User: The target is an Imm49 family immunity protein from Pseudomonadota.

Target sequence: MRNIEEVANDTEDLDDEYDLNRQMIYNTLLMLEGKQLERLKQRSLKVLEAPVPQVKQFAKELELRKYDFHFYVAFAEQDIDGMKKALEPFFTKKIAQDAAKHTLVYFDFYLQPQVVIYAKLASIHGFDLGIDHEIAPKELIQYQPLPEEEYQDIVDFMKPYKLSYPYEYLQNWIDYYTHKTDQLFPLA

Starting minibinder sequence: RLEKIFKALARALKKMLDAAEFIDDFDDEEDKERLFFSFLVFEILFEYSPFPIKEIYKEVEEESS

Predicted complex (target, then binder):
């Protein structure tokens, strides 16, 4: 199998060959599931230990994209202090803005999406990271399920896109992204 | 500060819903997947939060009228 440096240096786009955007989606789904933590860890370590690409643009992009993977490892290890430490770079002005551009479509830069999303996922699984910040407010991070009668079903407008509450299709999405990421960045 | 959070989320959701009307016109599969992921994030944030999602939907509907 070709490594990430070999693929990037064949003049192909790093994202087309390494698919870091799809890996981020996949790892978010794995964290939401909470059951394949060793797979999450090993895939994330492979990215963190990847050789530096010789193409400067790809090397800089990979460096920026690695910040998320430090969180994935800490989450997989159930390491609260490691999770807190992994989120610290996202509070620096440059990293907060640059990282947010690759995460969500149309998300307002008032909020740092990595911190909000990852801290919320930690909260869902019982890890209190103690985060409350102007760009990552605790109101979006705290785990407080609504009573069923107060819940408004967002799922209705998402049904055409095959995502639905209560995540009944989560395994289908995990299987899809497992296939996609294993083609380009398989575990050894 | 809740007001800033509400406005930011309402703006994002409106743009996402506007883009979703033309999802079948997207040429790039990755663009479709990023839009789907953004909706998944909203589900994650609101399903387990006391944040008033009804007010966000109401704001979006009023802007779309």
């Amino acid at each position: 199998m070709r490594n990430i440096e070999e693929v990037a240096n064949d003049t192909e786009d790093l994202d087309d060959e390494y698919d870091l955007n799809r890996q981020m989606i996949y790892n978010t789904l794995l964290m939401l599931e909470g059951k394949q933590l060793e797979r999450l860890k090993q895939r994330s370590l492979k990215v963190l230990e990847a050789p530096v690409p010789q193409v400067k643009q790809f090397a800089k992009e990979l460096e920026l994209r690695k910040y998320d993977f430090h969180f994935y490892v800490a989450f997989a290890e159930q390491d609260i202090d490691g999770m807190k430490k992994a989120l610290e770079p996202f509070f620096t002005k440059k990293i907060a803005q640059d990282a947010a551009k690759h995460t969500l479509v149309y998300f307002d830069f008032y909020l740092q999406p990595q911190v909000v999303i990852y801290a919320k996922l930690a909260s869902i699984h019982g890890f209190d990271l103690g985060i409350d910040h102007e760009i990552a407010p605790k109101e979006l991070i705290q785990y407080q399920p609504l009573p069923e009668e107060e819940y408004q079903d967002i799922v209705d407008f998402m049904k055409p896109y095959k995502l639905s509450y209560p995540y009944e299709y989560l395994q289908n999405w995990i299987d899809y992204y497992t296939h996609k990421t294993d083609q380009l960045f398989p575990l050894a | 500060r809740l007001e800033k959070i509400f406005k930011a989320l309402a703006r994002a959701l409106k743009k996402m819903l506007d883009a979703a009307e033309f999802i079948d016109d997207f040429d790039d599969e990755e663009d479709k997947e990023r839009l789907f992921f953004s909706f998944l994030v909203f589900e994650i944030l609101f399903e387990y939060s006391p944040f008033p999602i009804k007010e966000i939907y109401k704001e979006v509907e009023e802007e779309s009228s």

All structures and binding effects discussed here are predicted by computation rather than measured in a laboratory.

What does R11→S/I23→M/E47→N do to the binder?

Model: This mutant is predicted to be harmless, with no clear gain. In helix 1, S11 gives up arginine's salt bridge to target D108, and position 23 loses a faint contact with target Y161. In helix 2, N47 stays against target Y151 and adds a backbone hydrogen bond to target L146. The starting design remains the current lead.

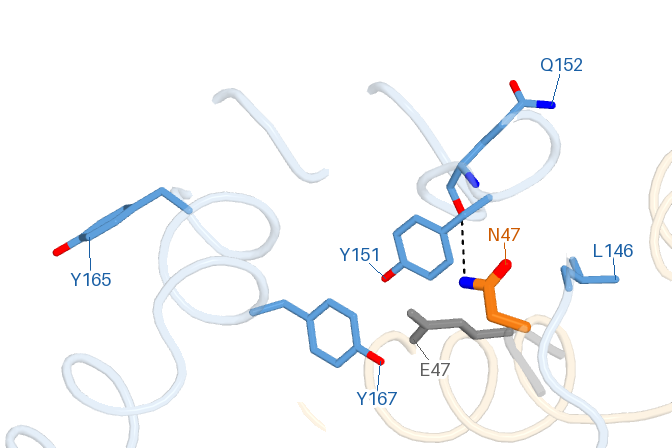
E47→N near target L146 and Y151, with the old side chain gray, the new one orange and target residues blue. In every panel, a dashed line is a polar contact in that particular model; the text goes by what most predictions agree on, which may be fewer bonds.

User: And E47→N alone?

Model: Predicted binding is essentially unchanged. N47 hydrogen-bonds to target Y151 and to the backbone of target L146, but these added bonds bring no evident advantage. The replacement is not kept.

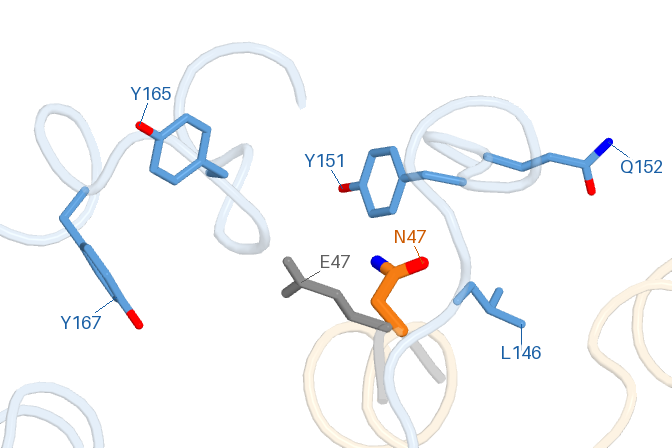
E47→N beside target L146, Y151 and Q152.

User: How about R1→T/L40→F/E47→I?

Model: It is level with the current lead by the score and is set aside. T1 loses the terminal salt bridges to target D132 and E139. In helix 2, the larger F40 extends from target L29 to L32, L163 and Y167, while I47 touches target Y151 and Y165. Extra packing may offset the lost charge pairs, or neither may matter much.

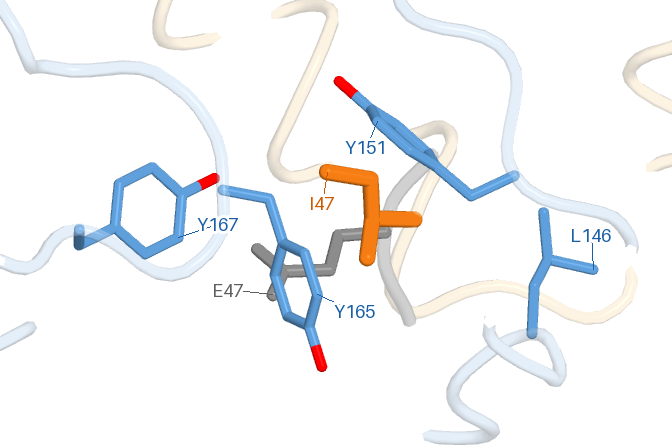
E47→I among target L146, Y151, Y165 and Y167.

User: What happens with Y48→I/P50→I/K54→N?

Model: This is predicted to impair binding, so it is dropped. Y48, at the end of helix 2, lies against target I124, Y143 and P145 and makes backbone hydrogen bonds with target K120 and Q144. I48 holds none of these, and I50 loses the loop proline's contact with target Q144. In helix 3, N54 gains a hydrogen bond to target Q152. Losing the tyrosine's broad contact is a plausible cause, though it is not isolated.

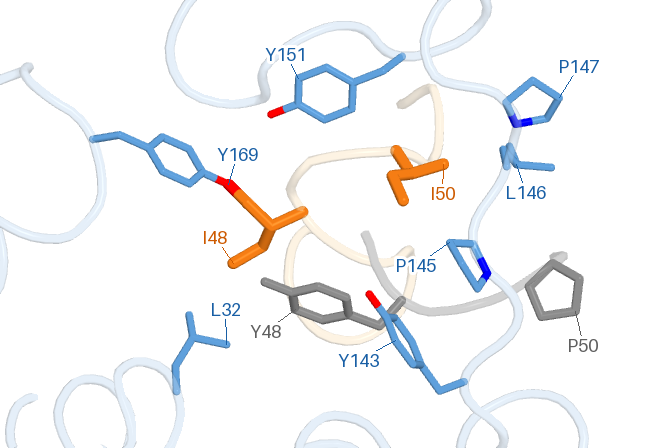
Y48→I/P50→I near target Y143, P145 and Y151, with the old binder laid onto the new pose.

User: What about E29→P?

Model: The replacement is predicted to be harmless but is not adopted. Binder E29, in helix 2, only grazes target R22 and Y176, and proline makes no lasting contact. Proline often disrupts helices, but this position is near the helix's start, where it is more easily accommodated.

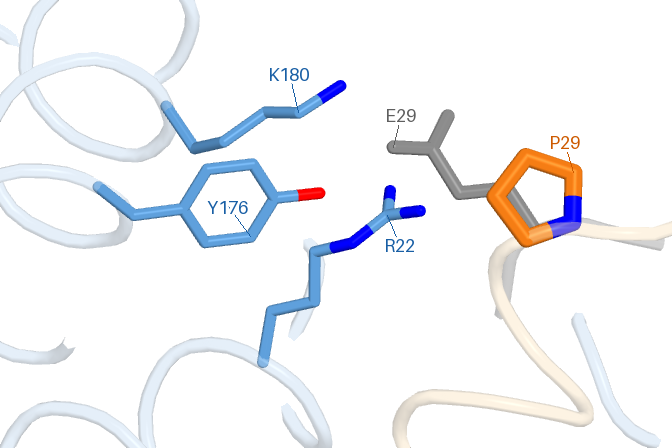
E29→P near target R22 and Y176.

User: How does F37→I/E43→P/L45→M fare?

Model: It is inferior by the score and is discarded. All three replacements lie in helix 2, and the binder shifts on the target. I37 keeps target I25 but trades T28 and L104 for N21, M24 and T103. P43 moves from target I154 to S164, and M45 exchanges target K120 for I117. A mid-helix proline could distort the helix, and losing the ring at 37 could also contribute.

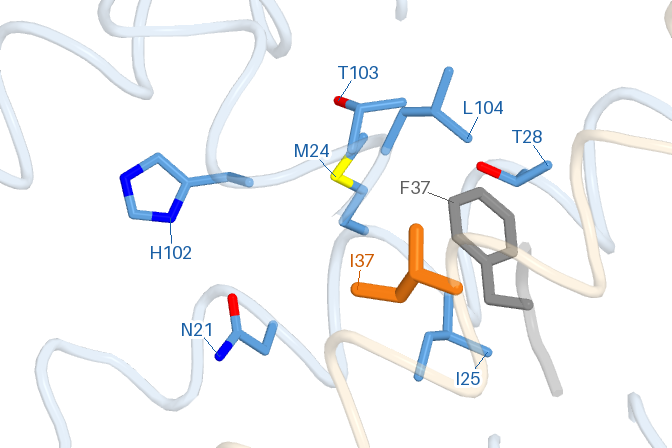
F37→I among target M24, I25, T28 and L104.

User: What is the effect of F39→I/E43→Q/Y57→I?

Model: Little changes in predicted binding, and the current lead stays. I39 preserves the hydrophobic contacts with target F157 and M158. Q43 leaves target I154 and only brushes Y151 and D153. In helix 3, I57 gives up tyrosine's contacts with target Q152, I154 and F157, which appear dispensable in this combination.

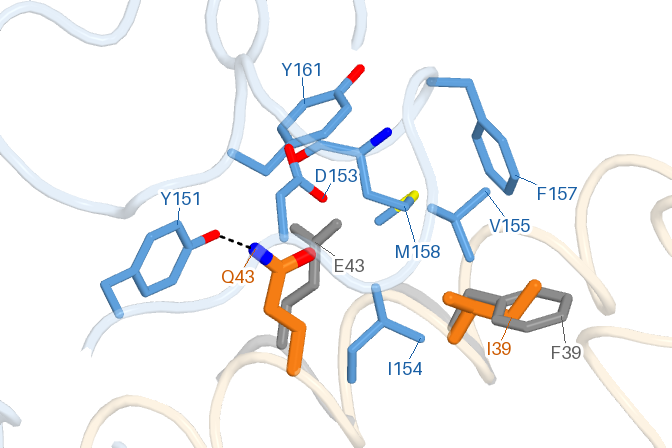
E43→Q/F39→I near target D153, I154, F157 and M158.

User: And F39→M?

Model: This mutant is predicted to be neutral and is not retained. Methionine keeps target M158 and touches L163 in place of F157. Position 39 seems able to use several hydrophobic shapes, with no need for a ring.

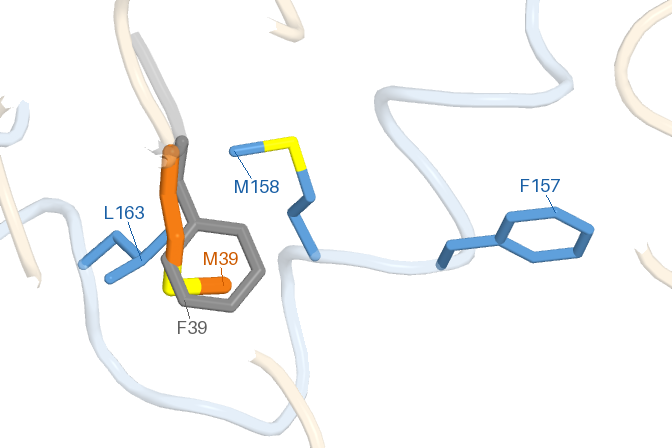
F39→M beside target F157, M158 and L163.

User: What does S49→R do?

Model: By the score it is about even, so serine stays. S49, in the loop after helix 2, hydrogen-bonds to the backbones of target E139 and Q144. Arginine loses both bonds and forms no salt bridge with target E139. The contacts do not explain why this costs so little.

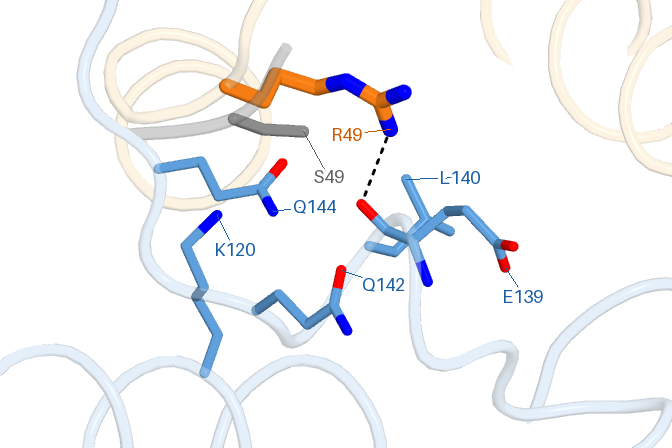
S49→R near target K120, E139 and Q144.

User: How about A12→S/E47→N/Y57→I?

Model: This combination is predicted to improve binding and becomes the current lead. In helix 1, A12 rests against target F107, whereas the hydroxyl-bearing S12 hydrogen-bonds to target Y110 and the Y106 backbone. N47 keeps its contact with target Y151 and bonds to the backbones of target L146 and Q152. I57 loses tyrosine's contacts. E47→N is neutral alone and Y57→I appears in a neutral mutant, so S12 is a candidate explanation, but the three may act together.

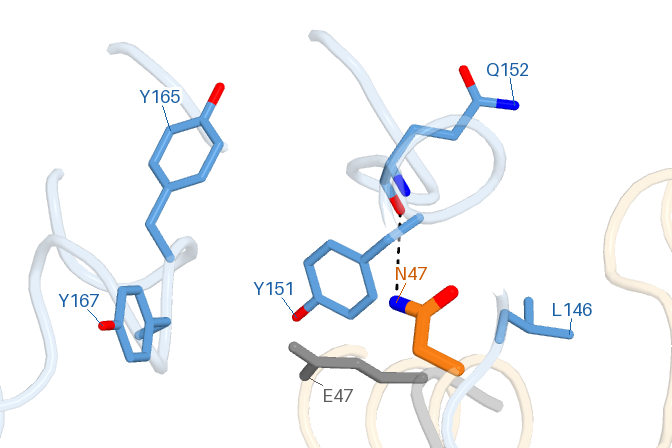
E47→N next to target L146, Y151 and Q152.

User: What happens with F37→T?

Model: It is predicted to destabilize the complex severely and is rejected. F37 spans target M24, I25, T28 and L104, while threonine reaches only I25 and L104. Binder E33 also loses its hydrogen bonds to target Y176 and Y177. This single replacement suggests that the large ring fills a mostly hydrophobic site and helps seat this part of helix 2.

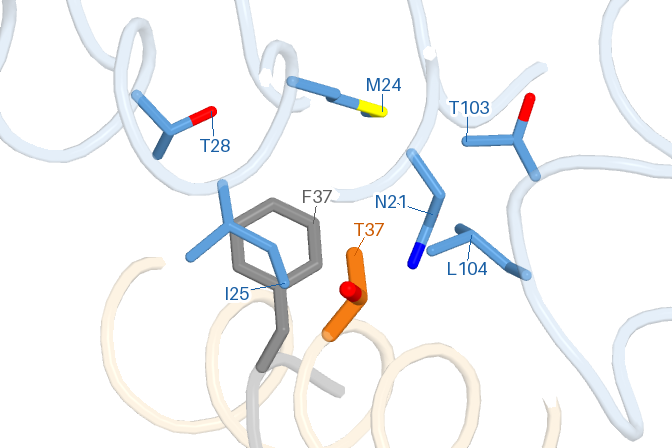
F37→T among target M24, I25, T28 and L104.

User: And V41→I/Y48→P/S49→I?

Model: This mutant is predicted to be harmful and is not carried forward. In helix 2, I41 trades target I117 for T103. P48 still touches target Y143 and P145 but loses I124 and the backbone bonds to K120 and Q144. I49 also loses serine's hydrogen bonds to those last two residues. Both mutants that replace Y48 fare worse, which points toward the tyrosine, although each carries other changes.

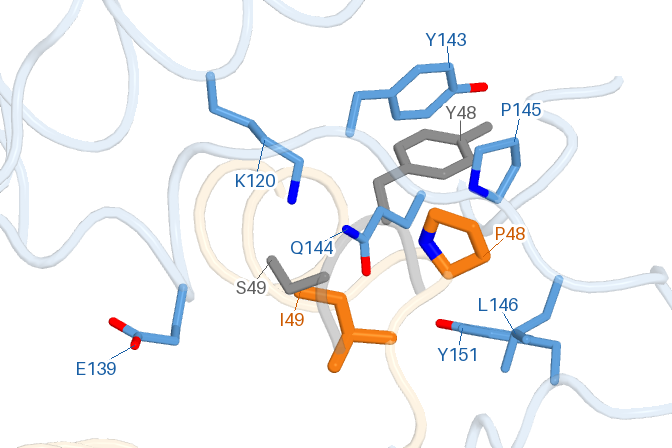
Y48→P/S49→I near target K120, Y143, Q144 and P145.

User: What about F36→Y?

Model: Predicted binding holds steady, leaving the current lead in place. In helix 2, F36 touches target M158, Y161 and L163. Tyrosine exchanges Y161 for Y167 and W173, with no new hydrogen bond from its hydroxyl.

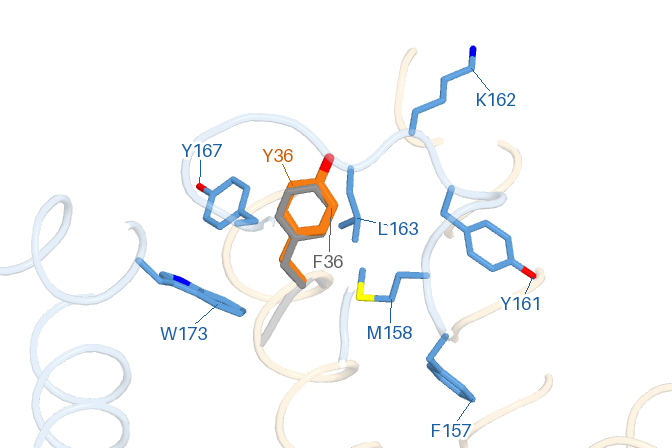
F36→Y among target M158, L163, Y167 and W173.

User: And F36→S?

Model: This too is predicted to be harmless, and phenylalanine stays. Serine loses all three of the ring's contacts and touches only target W173. Position 36 therefore seems to contribute much less than its neighbor F37, a difference the contacts alone do not explain.

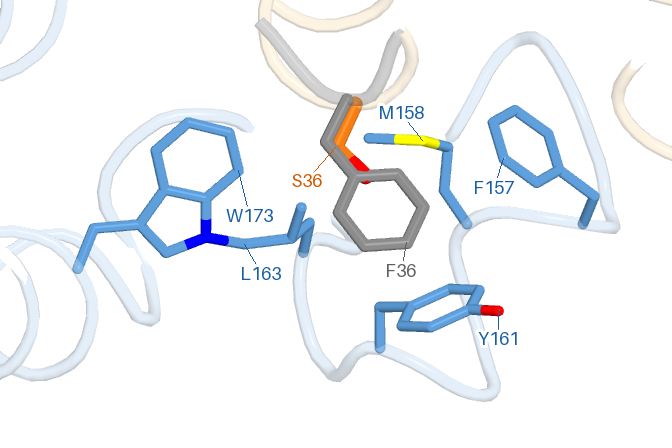
F36→S near target M158, L163 and W173.

User: What does E43→F do?

Model: It is predicted to stabilize the complex and becomes the current lead. E43 touches target I154 but puts a negative charge near target D153. Phenylalanine removes that pairing and lies against target D153, I154 and F157. Because the earlier mutant containing E43→Q is neutral, added hydrophobic packing may matter more than charge removal alone. The gain comes even though binder S12 loses its bond to target Y110.

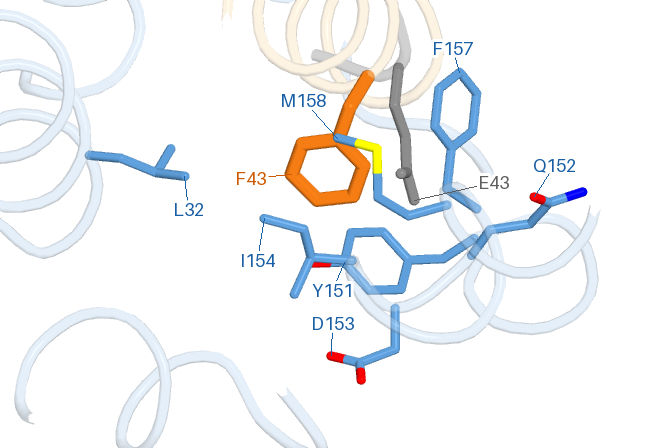
E43→F beside target D153, I154 and F157.

User: Which design is best overall?

Model: The one carrying A12→S/E43→F/E47→N/Y57→I. It is far superior to the start by the score, and its interface is predicted with confidence.

Final sequence: RLEKIFKALARSLKKMLDAAEFIDDFDDEEDKERLFFSFLVFFILFNYSPFPIKEIIKEVEEESS

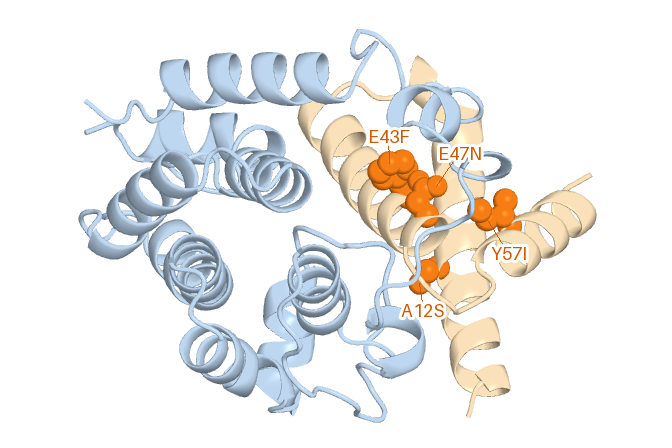
The whole final complex, with the target pale blue, the binder pale orange and side chains that differ from the start as orange spheres.

User: What does this target want from a binder?

Model: The predictions favor a largely hydrophobic face on helix 2. The clearest preferences are for phenylalanine at binder position 37, against target M24, I25, T28 and L104, and at 43, against target I154 and F157. With less direct evidence, they favor tyrosine at 48, beside target I124, Y143 and P145. Small polar residues at 12 and 47, bonding to the target backbone, are supported only as a set with I57.

Binder L40, V41, I44 and L45 complete the hydrophobic face, though none is tested alone. Positions 29, 36, 39 and 49 tolerate the single replacements tried, and the salt bridges from binder R1 and R11 seem optional. The predictions argue most strongly against a small polar residue at 37, and more tentatively against an acid at 43 beside target D153, proline in the middle of helix 2, and replacing Y48.